# Reading an antibody interface, mutation by mutation

The target is a transposable element protein from Prunus, possibly just one domain of it: MEQSGSKTSHAEKPEKLKGTDFKRRFLDFKMVDSKPVVKQVEDLQKIIHEILAEGMKINESFQVAFLIEKLPQNWKEFKSYLKHKRKEMSMEDLIIRLRIKEDN

The starting antibody Fv, numbered sequentially along each chain, is: VH: EVQLQQSGTVLARPGTSVKMSCKASGYTFTKSSMHWVKQRPGQGLEWIGSIRISNGETNYKQKFKGKAKLTAVTSASTAYMEVNSLTNEDSAVYYCTRVLLMLALDYWGQGTLVTVSA VL: DIQMTQTTSSLSASLGDRVTIGCRASQDIWGDVNWYQQKPDGAVRLLIYYAGVLQSGVPSRFSGSGSGTHFSLTISNLEQEDIGTYFCHQSYDPPWTFGSGTKLEIK

In silico complex, binder last:
């Protein structure tokens, strides 16, 4: 009971550093014009999966809106189209539409 | 193999209701929406509305609000459409059809013929 | 509501021909145009979605093109089984709407 001050049990620092890293990577995520959008979406999905695996929740409609906002500048017009459609789409729907657009 | 099996021909009198069914197989029923399309004899296709199977959320073309009611029973993989207050204008073939990616209607039922006559 | 216009109501062509069916939207709909075939017995199938993507199991002699407001469906090397009525469809905004159809007959 007195071992509550154990140095090894101070979970706040290790979890805070780990959580800060994922949160920073998510919030700072950016897409660039020089890389395929579908490939960059895969990068974002890895970050999201790690956040969910840590027990944190991200609402799917928020994930959709976030991905759309992060699309690179050369997709500006398609981004506008997707904002029009966003309430209709799951993440799976959105990713497939991005793949179709990029393959054209 | 995706299949949509619709209920049989209906002969109905004006002022009554009809409830038709669409049984889905070959895919995860809850992962898509079901749409319904009307075709009067010798005419084109008219969208009625849709139901998102996962949550029961419906969207109707304005002229069908209060006229058509879309429901689903997920345990039976079956969607339903009820058309009320039948008139001669409701005589048509009614199709159920699955949506692909909120873009297109990729598999269609064989249609249910409804004939309304006095 | 978005209107979809198919100005050609019927079309007669010979086996092996290349036919093109047009469709126009009353506003910009990007690529949210899909094409369906209705066989004489009433059976309906998807041919092309998102203006030009070929549906699985549809022969490659079918192709689609266009964006914005002008779209077309092309059938190369026309076959007997291609008899039917062809509809364009917009899925950009509810209510979803169809063109009036183009009936294709083989001489």
């Amino acid at each position: 009971m007195e071992q509550s001050g154990s140095k090894t049990s101070h979970a706040e620092k290790p979890e805070k550093l780990k959580g800060t890293d994922f949160k920073r990577r998510f919030l700072d995520f950016k897409m660039v014009d020089s890389k395929p959008v579908v490939k960059q979406v895969e990068d974002l999905q890895k970050i999201i999966h790690e956040i969910l695996a840590e027990g944190m929740k991200i609402n799917e409609s928020f994930q959709v809106a976030f991905l759309i906002e992060k699309l690179p500048q050369n997709w500006k017009e398609f981004k506008s189209y997707l904002k029009h459609k966003r309430k209709e789409m799951s993440m799976e729907d959105l990713i497939i539409r991005l793949r179709i657009k990029e393959d054209n | 193999e995706v299949q949509l099996q619709q209920s049989g021909t209906v002969l109905a009198r004006p002022g009554t209701s009809v409830k038709m069914s669409c049984k889905a197989s070959g895919y995860t029923f809850t992962k898509s929406s079901m749409h319904w399309v009307k075709q009067r004899p010798g005419q084109g296709l008219e969208w009625i509305g849709s139901i998102r199977i996962s949550n029961g959320e419906t969207n109707y073309k304005q002229k069908f609000k209060g006229k058509a009611k879309l429901t689903a029973v997920t345990s039976a993989s079956t969607a339903y459409m009820e058309v009320n207050s039948l008139t001669n204008e409701d005589s048509a073939v009614y199709y159920c059809t699955r949506v692909l990616l909120m873009l297109a209607l990729d598999y269609w039922g064989q249609g249910t013929l409804v004939t309304v006559s006095a | 509501d978005i209107q979809m216009t198919q100005t050609t109501s019927s079309l007669s062509a010979s086996l092996g021909d290349r036919v093109t069916i047009g469709c126009r939207a009353s506003q910009d709909i990007w690529g949210d145009v899909n094409w369906y075939q209705q066989k004489p017995d009433g059976a309906v199938r998807l041919l092309i979605y998102y203006a030009g993507v070929l549906q699985s199991g549809v022969p490659s002699r079918f192709s689609g093109s266009g964006s914005g407001t002008h779209f077309s469906l092309t059938i190369s090397n026309l076959e007997q089984e291609d008899i039917g009525t062809y509809f364009c469809h917009q899925s950009y905004d509810p209510p979803w709407t169809f063109g009036s159809g183009t009936k294709l007959e083989i001489k």

All structures and binding changes here are computed predictions, and none has been confirmed by measurement.

## CDR-H3 and the light-chain loops

Step 1. Under heavy-chain Leu101→His/Leu103→Ile with light-chain Asp32→Tyr, predicted binding is far worse than for the parent, here the starting design. In the parent, Leu101 rests on target Ile96 and Leu103 on target Arg97. Asp32 hydrogen-bonds to and packs against target Tyr81, and forms salt bridges with target Lys85 and Arg97. The variant cannot be placed reliably. Losing that negative charge is a plausible cause, though the mutations are not separated.

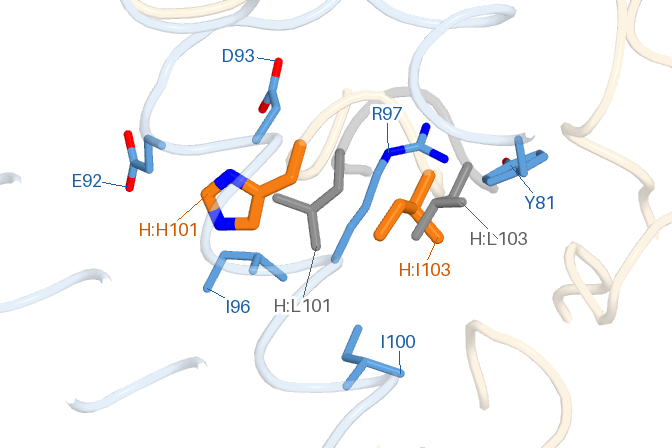
Heavy-chain Leu101→His/Leu103→Ile near target Ile96 and Arg97, with old side chains gray, new ones orange and target residues blue. Only one of the repeated predictions is pictured each time, with dashes for its possible hydrogen bonds; a bond that most other predictions lack is treated as absent in the text.

Step 2. In the heavy-chain Met102→Leu, light-chain Tyr49→Phe/Tyr92→Ile/Asp93→Val variant, the modelled hold on the target is much weaker. The parent's Met102 lies against target Glu88, and framework Tyr49 grazes target Ile100. Tyr92 packs against target Tyr81 and His84 while its backbone bonds to Lys85, and light-chain Asp93 hydrogen-bonds to target His84. No dependable pose emerges to show which change matters.

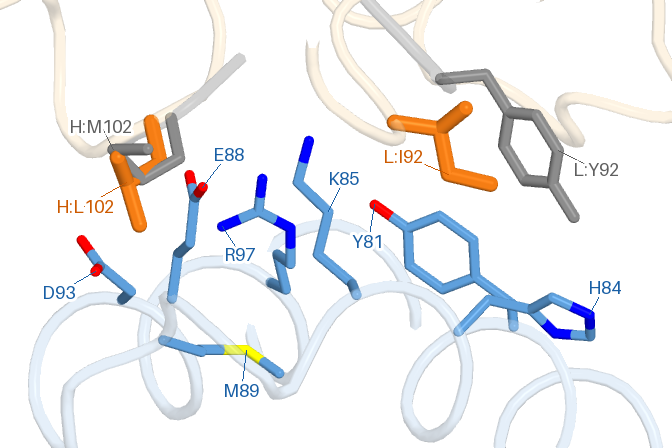
Heavy-chain Met102→Leu and light-chain Tyr92→Ile, with target Tyr81, His84, Lys85 and Glu88.

Step 3. With light-chain Asp93→Tyr alone, computed binding comes out far weaker than for the parent. A short carboxylate, well suited to hydrogen bonding with target His84, gives way to a bulky neutral ring. The variant's position is uncertain, but the result suggests that this small polar contact helps seat the antibody.

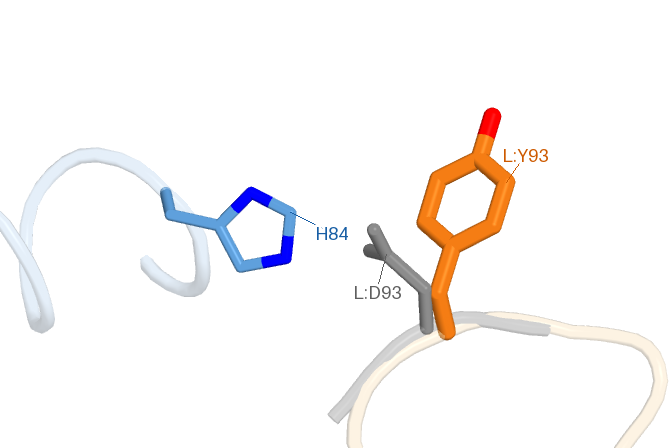
Light-chain Asp93→Tyr beside target His84.

Step 4. Under heavy-chain Leu103→Phe with light-chain Asp32→Glu/Asp93→Thr, binding is predicted to be worse, and the pose is unresolved. Glutamate keeps the charge that pairs with target Lys85 and Arg97 but lengthens its reach. Threonine removes the charge beside target His84, and phenylalanine adds bulk where leucine met target Arg97. Any of these could contribute.

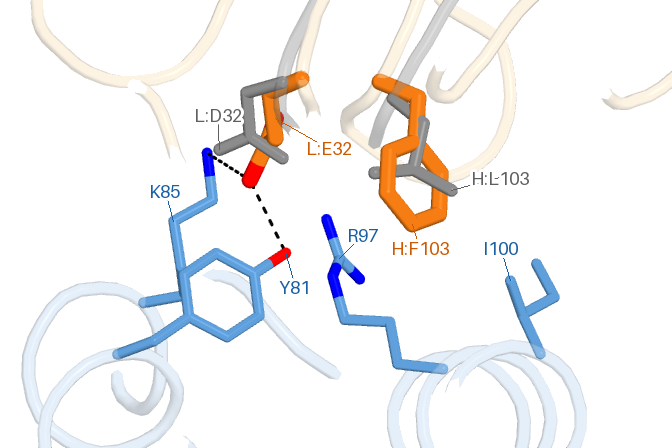
Light-chain Asp32→Glu and heavy-chain Leu103→Phe, with target Tyr81, Lys85 and Arg97.

## CDR-H2, CDR-H3 and their light-chain neighbors

Step 5. In the heavy-chain Asn55→Asp variant, the predicted hold on the target is essentially unchanged. Neither residue at this CDR-H2 position makes a lasting contact, so the added charge presumably has no partner. The starting design remains the parent.

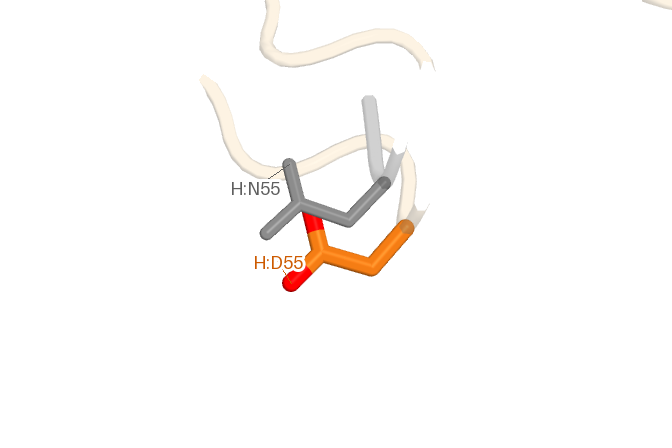
Heavy-chain Asn55→Asp, with no target residue near enough to draw.

Step 6. With heavy-chain Leu101→Phe/Leu103→Val and light-chain Asp32→Tyr, modelled binding comes out far weaker, with no trustworthy pose. The replacements facing target Ile96 and Arg97 are both hydrophobic this time, but Tyr32 again cannot form salt bridges. Its recurrence from step 1 casts suspicion on it without isolating it.

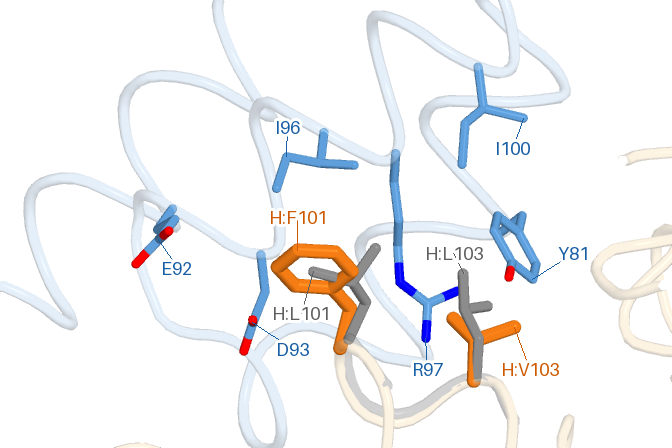
Heavy-chain Leu101→Phe/Leu103→Val laid onto the parent's pose, near target Ile96 and Arg97.

Step 7. Under light-chain Asp32→Thr/Ser91→Asn/Asp93→Glu, predicted binding is far worse, and the complex is poorly defined. Ser91 bonds to target Lys85 through its backbone, which asparagine could also do. The likelier costs are the lost charge at light-chain 32 and the longer side chain facing target His84.

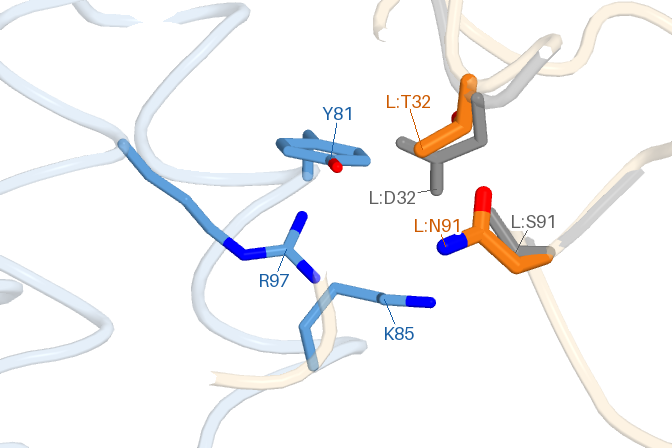
Light-chain Asp32→Thr/Ser91→Asn laid onto the parent's pose, beside target Tyr81, Lys85 and Arg97.

Step 8. In the light-chain Asp93→Leu variant, the computed hold on the target is much weaker, again without a settled pose. Leucine is close to aspartate in shape, but its side chain cannot hydrogen-bond to target His84. Together with step 3, this suggests that the polar chemistry matters, beyond size alone.

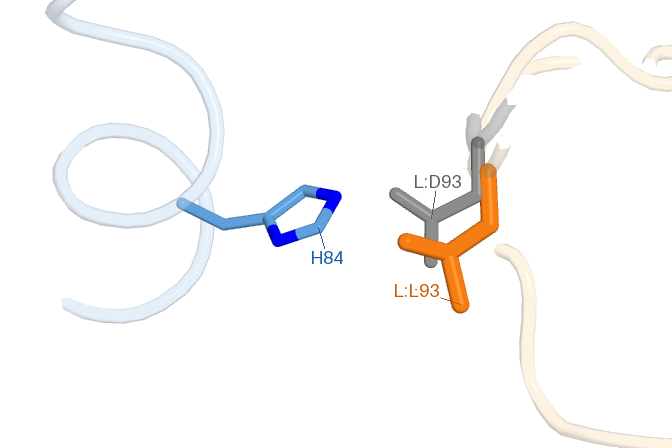
Light-chain Asp93→Leu beside target His84.

Step 9. With heavy-chain Arg52→Lys/Leu101→Tyr/Met102→Leu, predicted binding comes out stronger, and this variant becomes the parent. The pose shifts. Heavy-chain 101 moves from target Ile96 to Glu92, while 102 leaves target Glu88 and brushes Asp93 and Ile96. Lys52 loses the arginine's faint touch on target Glu88. Heavy-chain Leu103 trades target Arg97 for Glu88, and light-chain Tyr50 now lies against Arg97. The gain may come from this reseating as a whole.

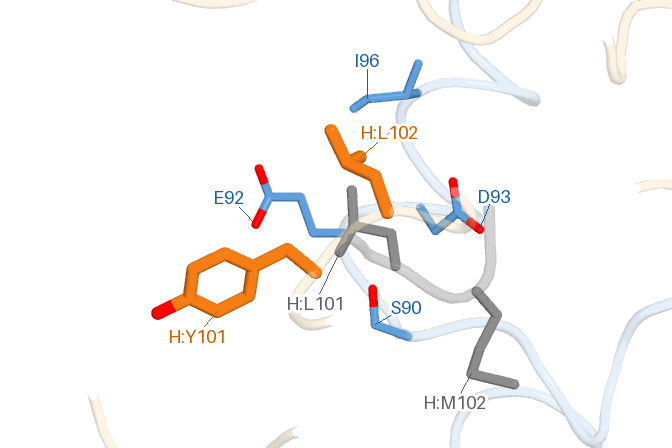
Heavy-chain Leu101→Tyr/Met102→Leu near target Glu92, Asp93 and Ile96, with the old binder laid onto the new pose.

Step 10. Under heavy-chain Leu102→Met, predicted binding is better, and the restored methionine is carried forward. Where leucine only skimmed the target, Met102 makes a backbone hydrogen bond to target Arg97. Heavy-chain Tyr101 also bonds to Arg97 through the backbone and adds packing on target Ile96, while Leu103 returns from Glu88 to Arg97. Light-chain Asp32 and Tyr50 lose their contacts with that arginine. The flexible, unbranched methionine may let CDR-H3 settle closer to the helix.

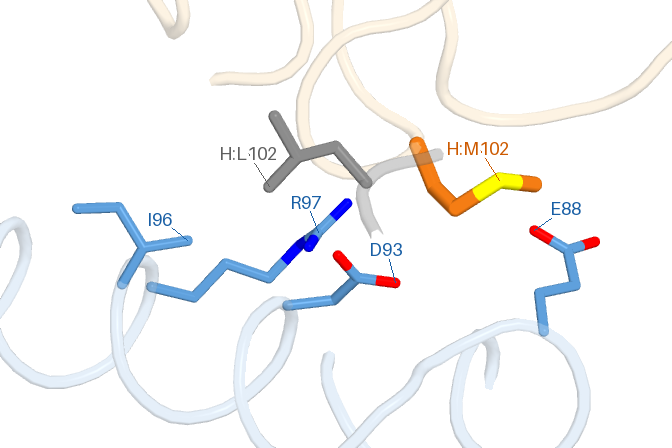
Heavy-chain Leu102→Met among target Glu88, Asp93, Ile96 and Arg97.

## CDR-H3 and CDR-L3 together

Step 11. In the heavy-chain Tyr101→Leu, light-chain Ser91→Asn/Tyr92→Phe variant, the modelled hold is about the same, so the parent stays. Asn91 and Phe92 preserve their predecessors' contacts. Leu101 still covers target Glu92 and Ile96, but CDR-H3 gives up its backbone bonds and Leu103's packing at target Arg97, and light-chain Val53 leaves target Ile100. Heavy-chain Met102 instead bonds to target Asp93 and packs against it and Ile96. Gains and losses appear to cancel.

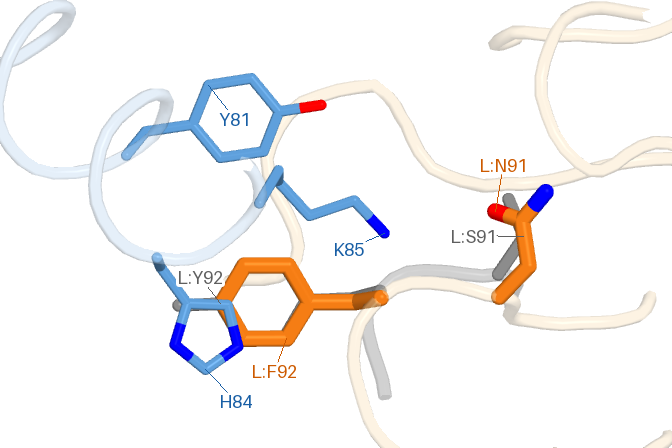
Light-chain Ser91→Asn/Tyr92→Phe beside target Tyr81, His84 and Lys85.

Step 12. With heavy-chain Tyr101→Leu and light-chain Tyr92→Phe/Pro94→Lys, computed binding comes out far weaker than for the parent. Leu101 shifts from target Glu92 to Asp93, keeping its contacts with Ile96 and Arg97. Phe92 behaves like the tyrosine, and Lys94 just reaches target Glu88, where proline made no steady contact. Heavy-chain Met102 loses its bond to target Arg97 without the compensation seen in step 11. These modest changes do not fully explain so large a drop.

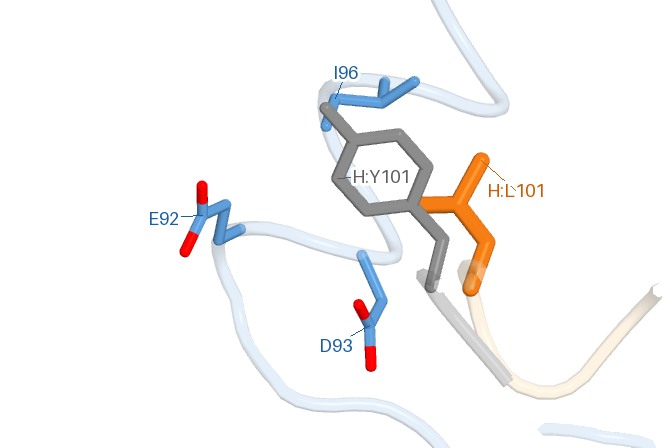
Heavy-chain Tyr101→Leu near target Glu92, Asp93 and Ile96.

Step 13. Under heavy-chain Tyr101→Leu/Leu103→Gly with light-chain Ser91→Asn/Pro94→Lys, predicted binding is better, and all four mutations pass into the new parent. Leu101 keeps only its packing on target Glu92, Gly103 loses the contact with Arg97, and light-chain Val53 leaves target Ile100. Asn91 retains the backbone bond to target Lys85, and Lys94 grazes Glu88. Heavy-chain Met102 moves its backbone bond from target Arg97 to Asp93 and packs against Asp93, Ile96 and Arg97. Glycine may give the loop room to settle, although step 11 shows a similar methionine shift without it, and no mutation can take sole credit.

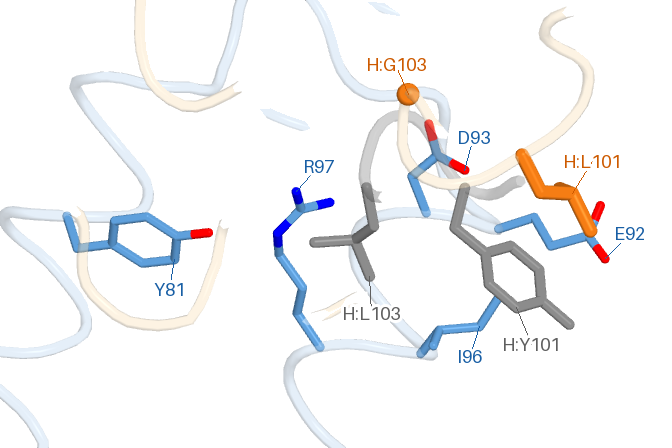
Heavy-chain Tyr101→Leu/Leu103→Gly, with target Glu92, Asp93, Ile96 and Arg97.

## The surface around target Arg97

Step 14. In the heavy-chain Met102→Asn variant, the predicted hold on the target is much weaker. The backbone bond to target Asp93 survives, but the packing against Asp93, Ile96 and Arg97 disappears. Heavy-chain Leu101 also leaves target Glu92, while light-chain Asp32 gains packing on Lys85. A short amide apparently cannot replace a long nonpolar chain lying over isoleucine and the carbon stems of charged residues.

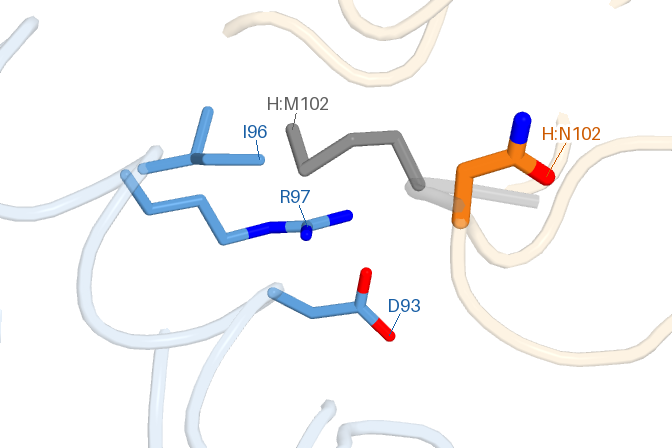
Heavy-chain Met102→Asn beside target Asp93, Ile96 and Arg97.

Step 15. With heavy-chain Met102→Lys and light-chain Asp32→Asn/Asp93→Leu, modelled binding comes out far weaker, and no credible pose is found. Lysine has methionine's reach but would bring a positive charge near target Arg97. Asn32 cannot keep the parent's salt bridges to target Lys85 and Arg97. Light-chain Asp93 only brushes target His84 in this parent, so its share of the loss is unclear.

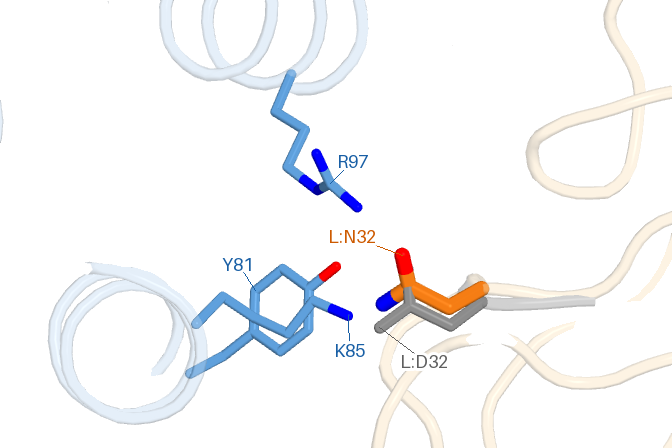
Light-chain Asp32→Asn laid onto the parent's pose, with target Tyr81, Lys85 and Arg97.

Step 16. Under heavy-chain Leu101→Val with light-chain Tyr50→Trp/Asn91→Phe, predicted binding is worse. Trp50 extends the tyrosine's packing on target Arg97 and Ile100 to Asp93 and Ile96, and Phe91 keeps the backbone bond to Lys85. The shorter Val101, however, leaves target Glu92 and scarcely reaches Asp93. Heavy-chain Met102 exchanges target Ile96 for Lys85, Glu88 and Met89. The larger rings may be displacing CDR-H3.

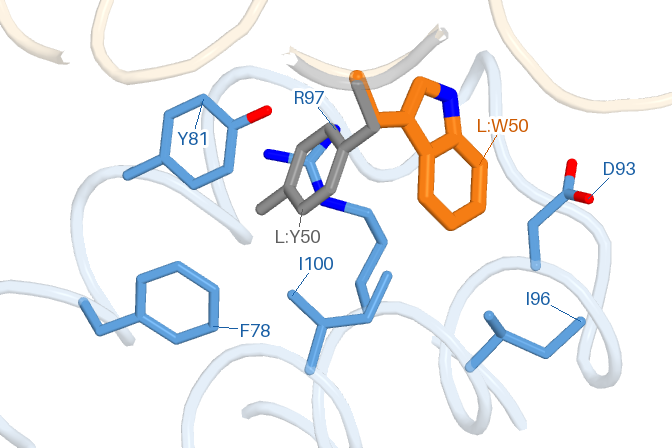
Light-chain Tyr50→Trp, with target Asp93, Ile96, Arg97 and Ile100.

Step 17. In the light-chain Asn91→Trp variant, the computed hold on the target is much weaker. Tryptophan keeps the backbone bond to target Lys85 and adds packing against Lys85 and Arg97, yet heavy-chain Leu101 loses target Glu92. The indole may crowd the residues that light-chain Asp32 pairs with. Added contact need not mean a better fit.

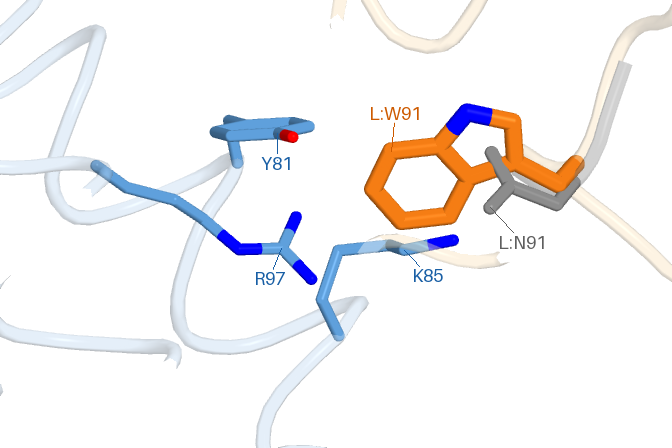
Light-chain Asn91→Trp beside target Tyr81, Lys85 and Arg97.

Step 18. With light-chain Tyr50→Gln, predicted binding comes out weaker than for the parent. Glutamine still meets target Ile100, as light-chain Val53 now does too, but it no longer packs against target Arg97. A flat aromatic ring probably suits the arginine better than a flexible amide does.

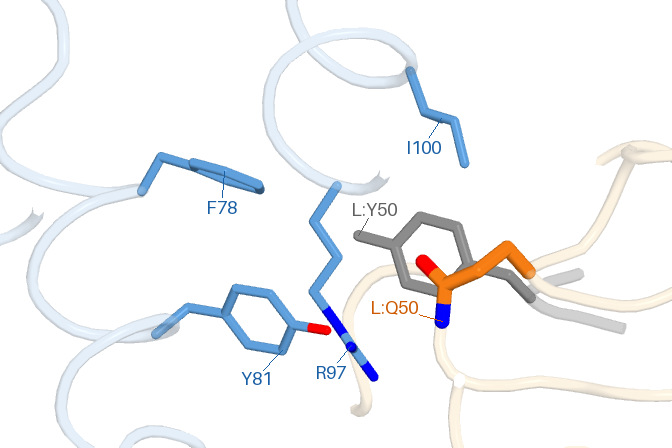
Light-chain Tyr50→Gln near target Arg97 and Ile100.

## What this target wants from a binder

The best design is the one from step 13. It has a confidently modelled interface and is predicted to bind far better than the start. Its net mutations are heavy-chain Arg52→Lys/Leu103→Gly and light-chain Ser91→Asn/Pro94→Lys, none of them tested alone.

Its sequence is: VH: EVQLQQSGTVLARPGTSVKMSCKASGYTFTKSSMHWVKQRPGQGLEWIGSIKISNGETNYKQKFKGKAKLTAVTSASTAYMEVNSLTNEDSAVYYCTRVLLMGALDYWGQGTLVTVSA VL: DIQMTQTTSSLSASLGDRVTIGCRASQDIWGDVNWYQQKPDGAVRLLIYYAGVLQSGVPSRFSGSGSGTHFSLTISNLEQEDIGTYFCHQNYDKPWTFGSGTKLEIK

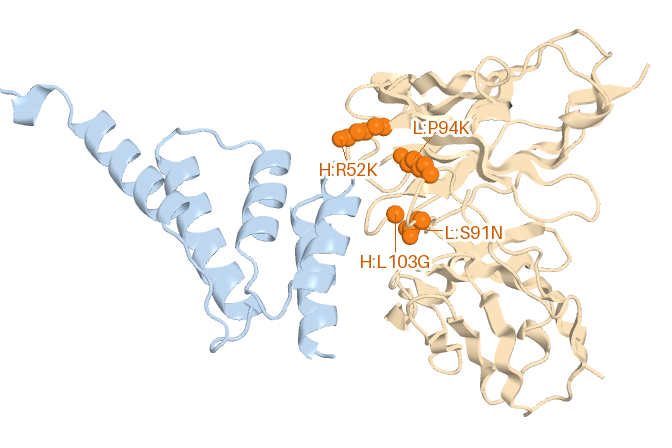
The whole final complex, with the target pale blue, the binder pale orange and side chains that differ from the start as orange spheres.

On this helical surface, the predictions favor a long, flexible, nonpolar side chain at heavy-chain 102, where methionine covers target Asp93, Ile96 and Arg97. Beside it, leucine at 101 rests on target Glu92, and 103 needs no side chain.

In the light chain, they favor aspartate at 32, facing target Tyr81, Lys85 and Arg97, although it is only ever changed alongside other residues. Aspartate is also preferred at light-chain 93, near target His84, and tyrosine at 50, against target Arg97 and Ile100. Position 91 bonds to target Lys85 through its backbone and accommodates a small polar side chain. Aromatic packing completes the site, with light-chain Tyr92 on target Tyr81 and His84, and the untested light-chain Trp30 on target Glu77, Phe78 and Tyr81.

The predictions argue against a short polar residue at heavy-chain 102, large rings at light-chain 91, giving up the ring at light-chain 50, and replacing either light-chain aspartate with a hydrophobic residue.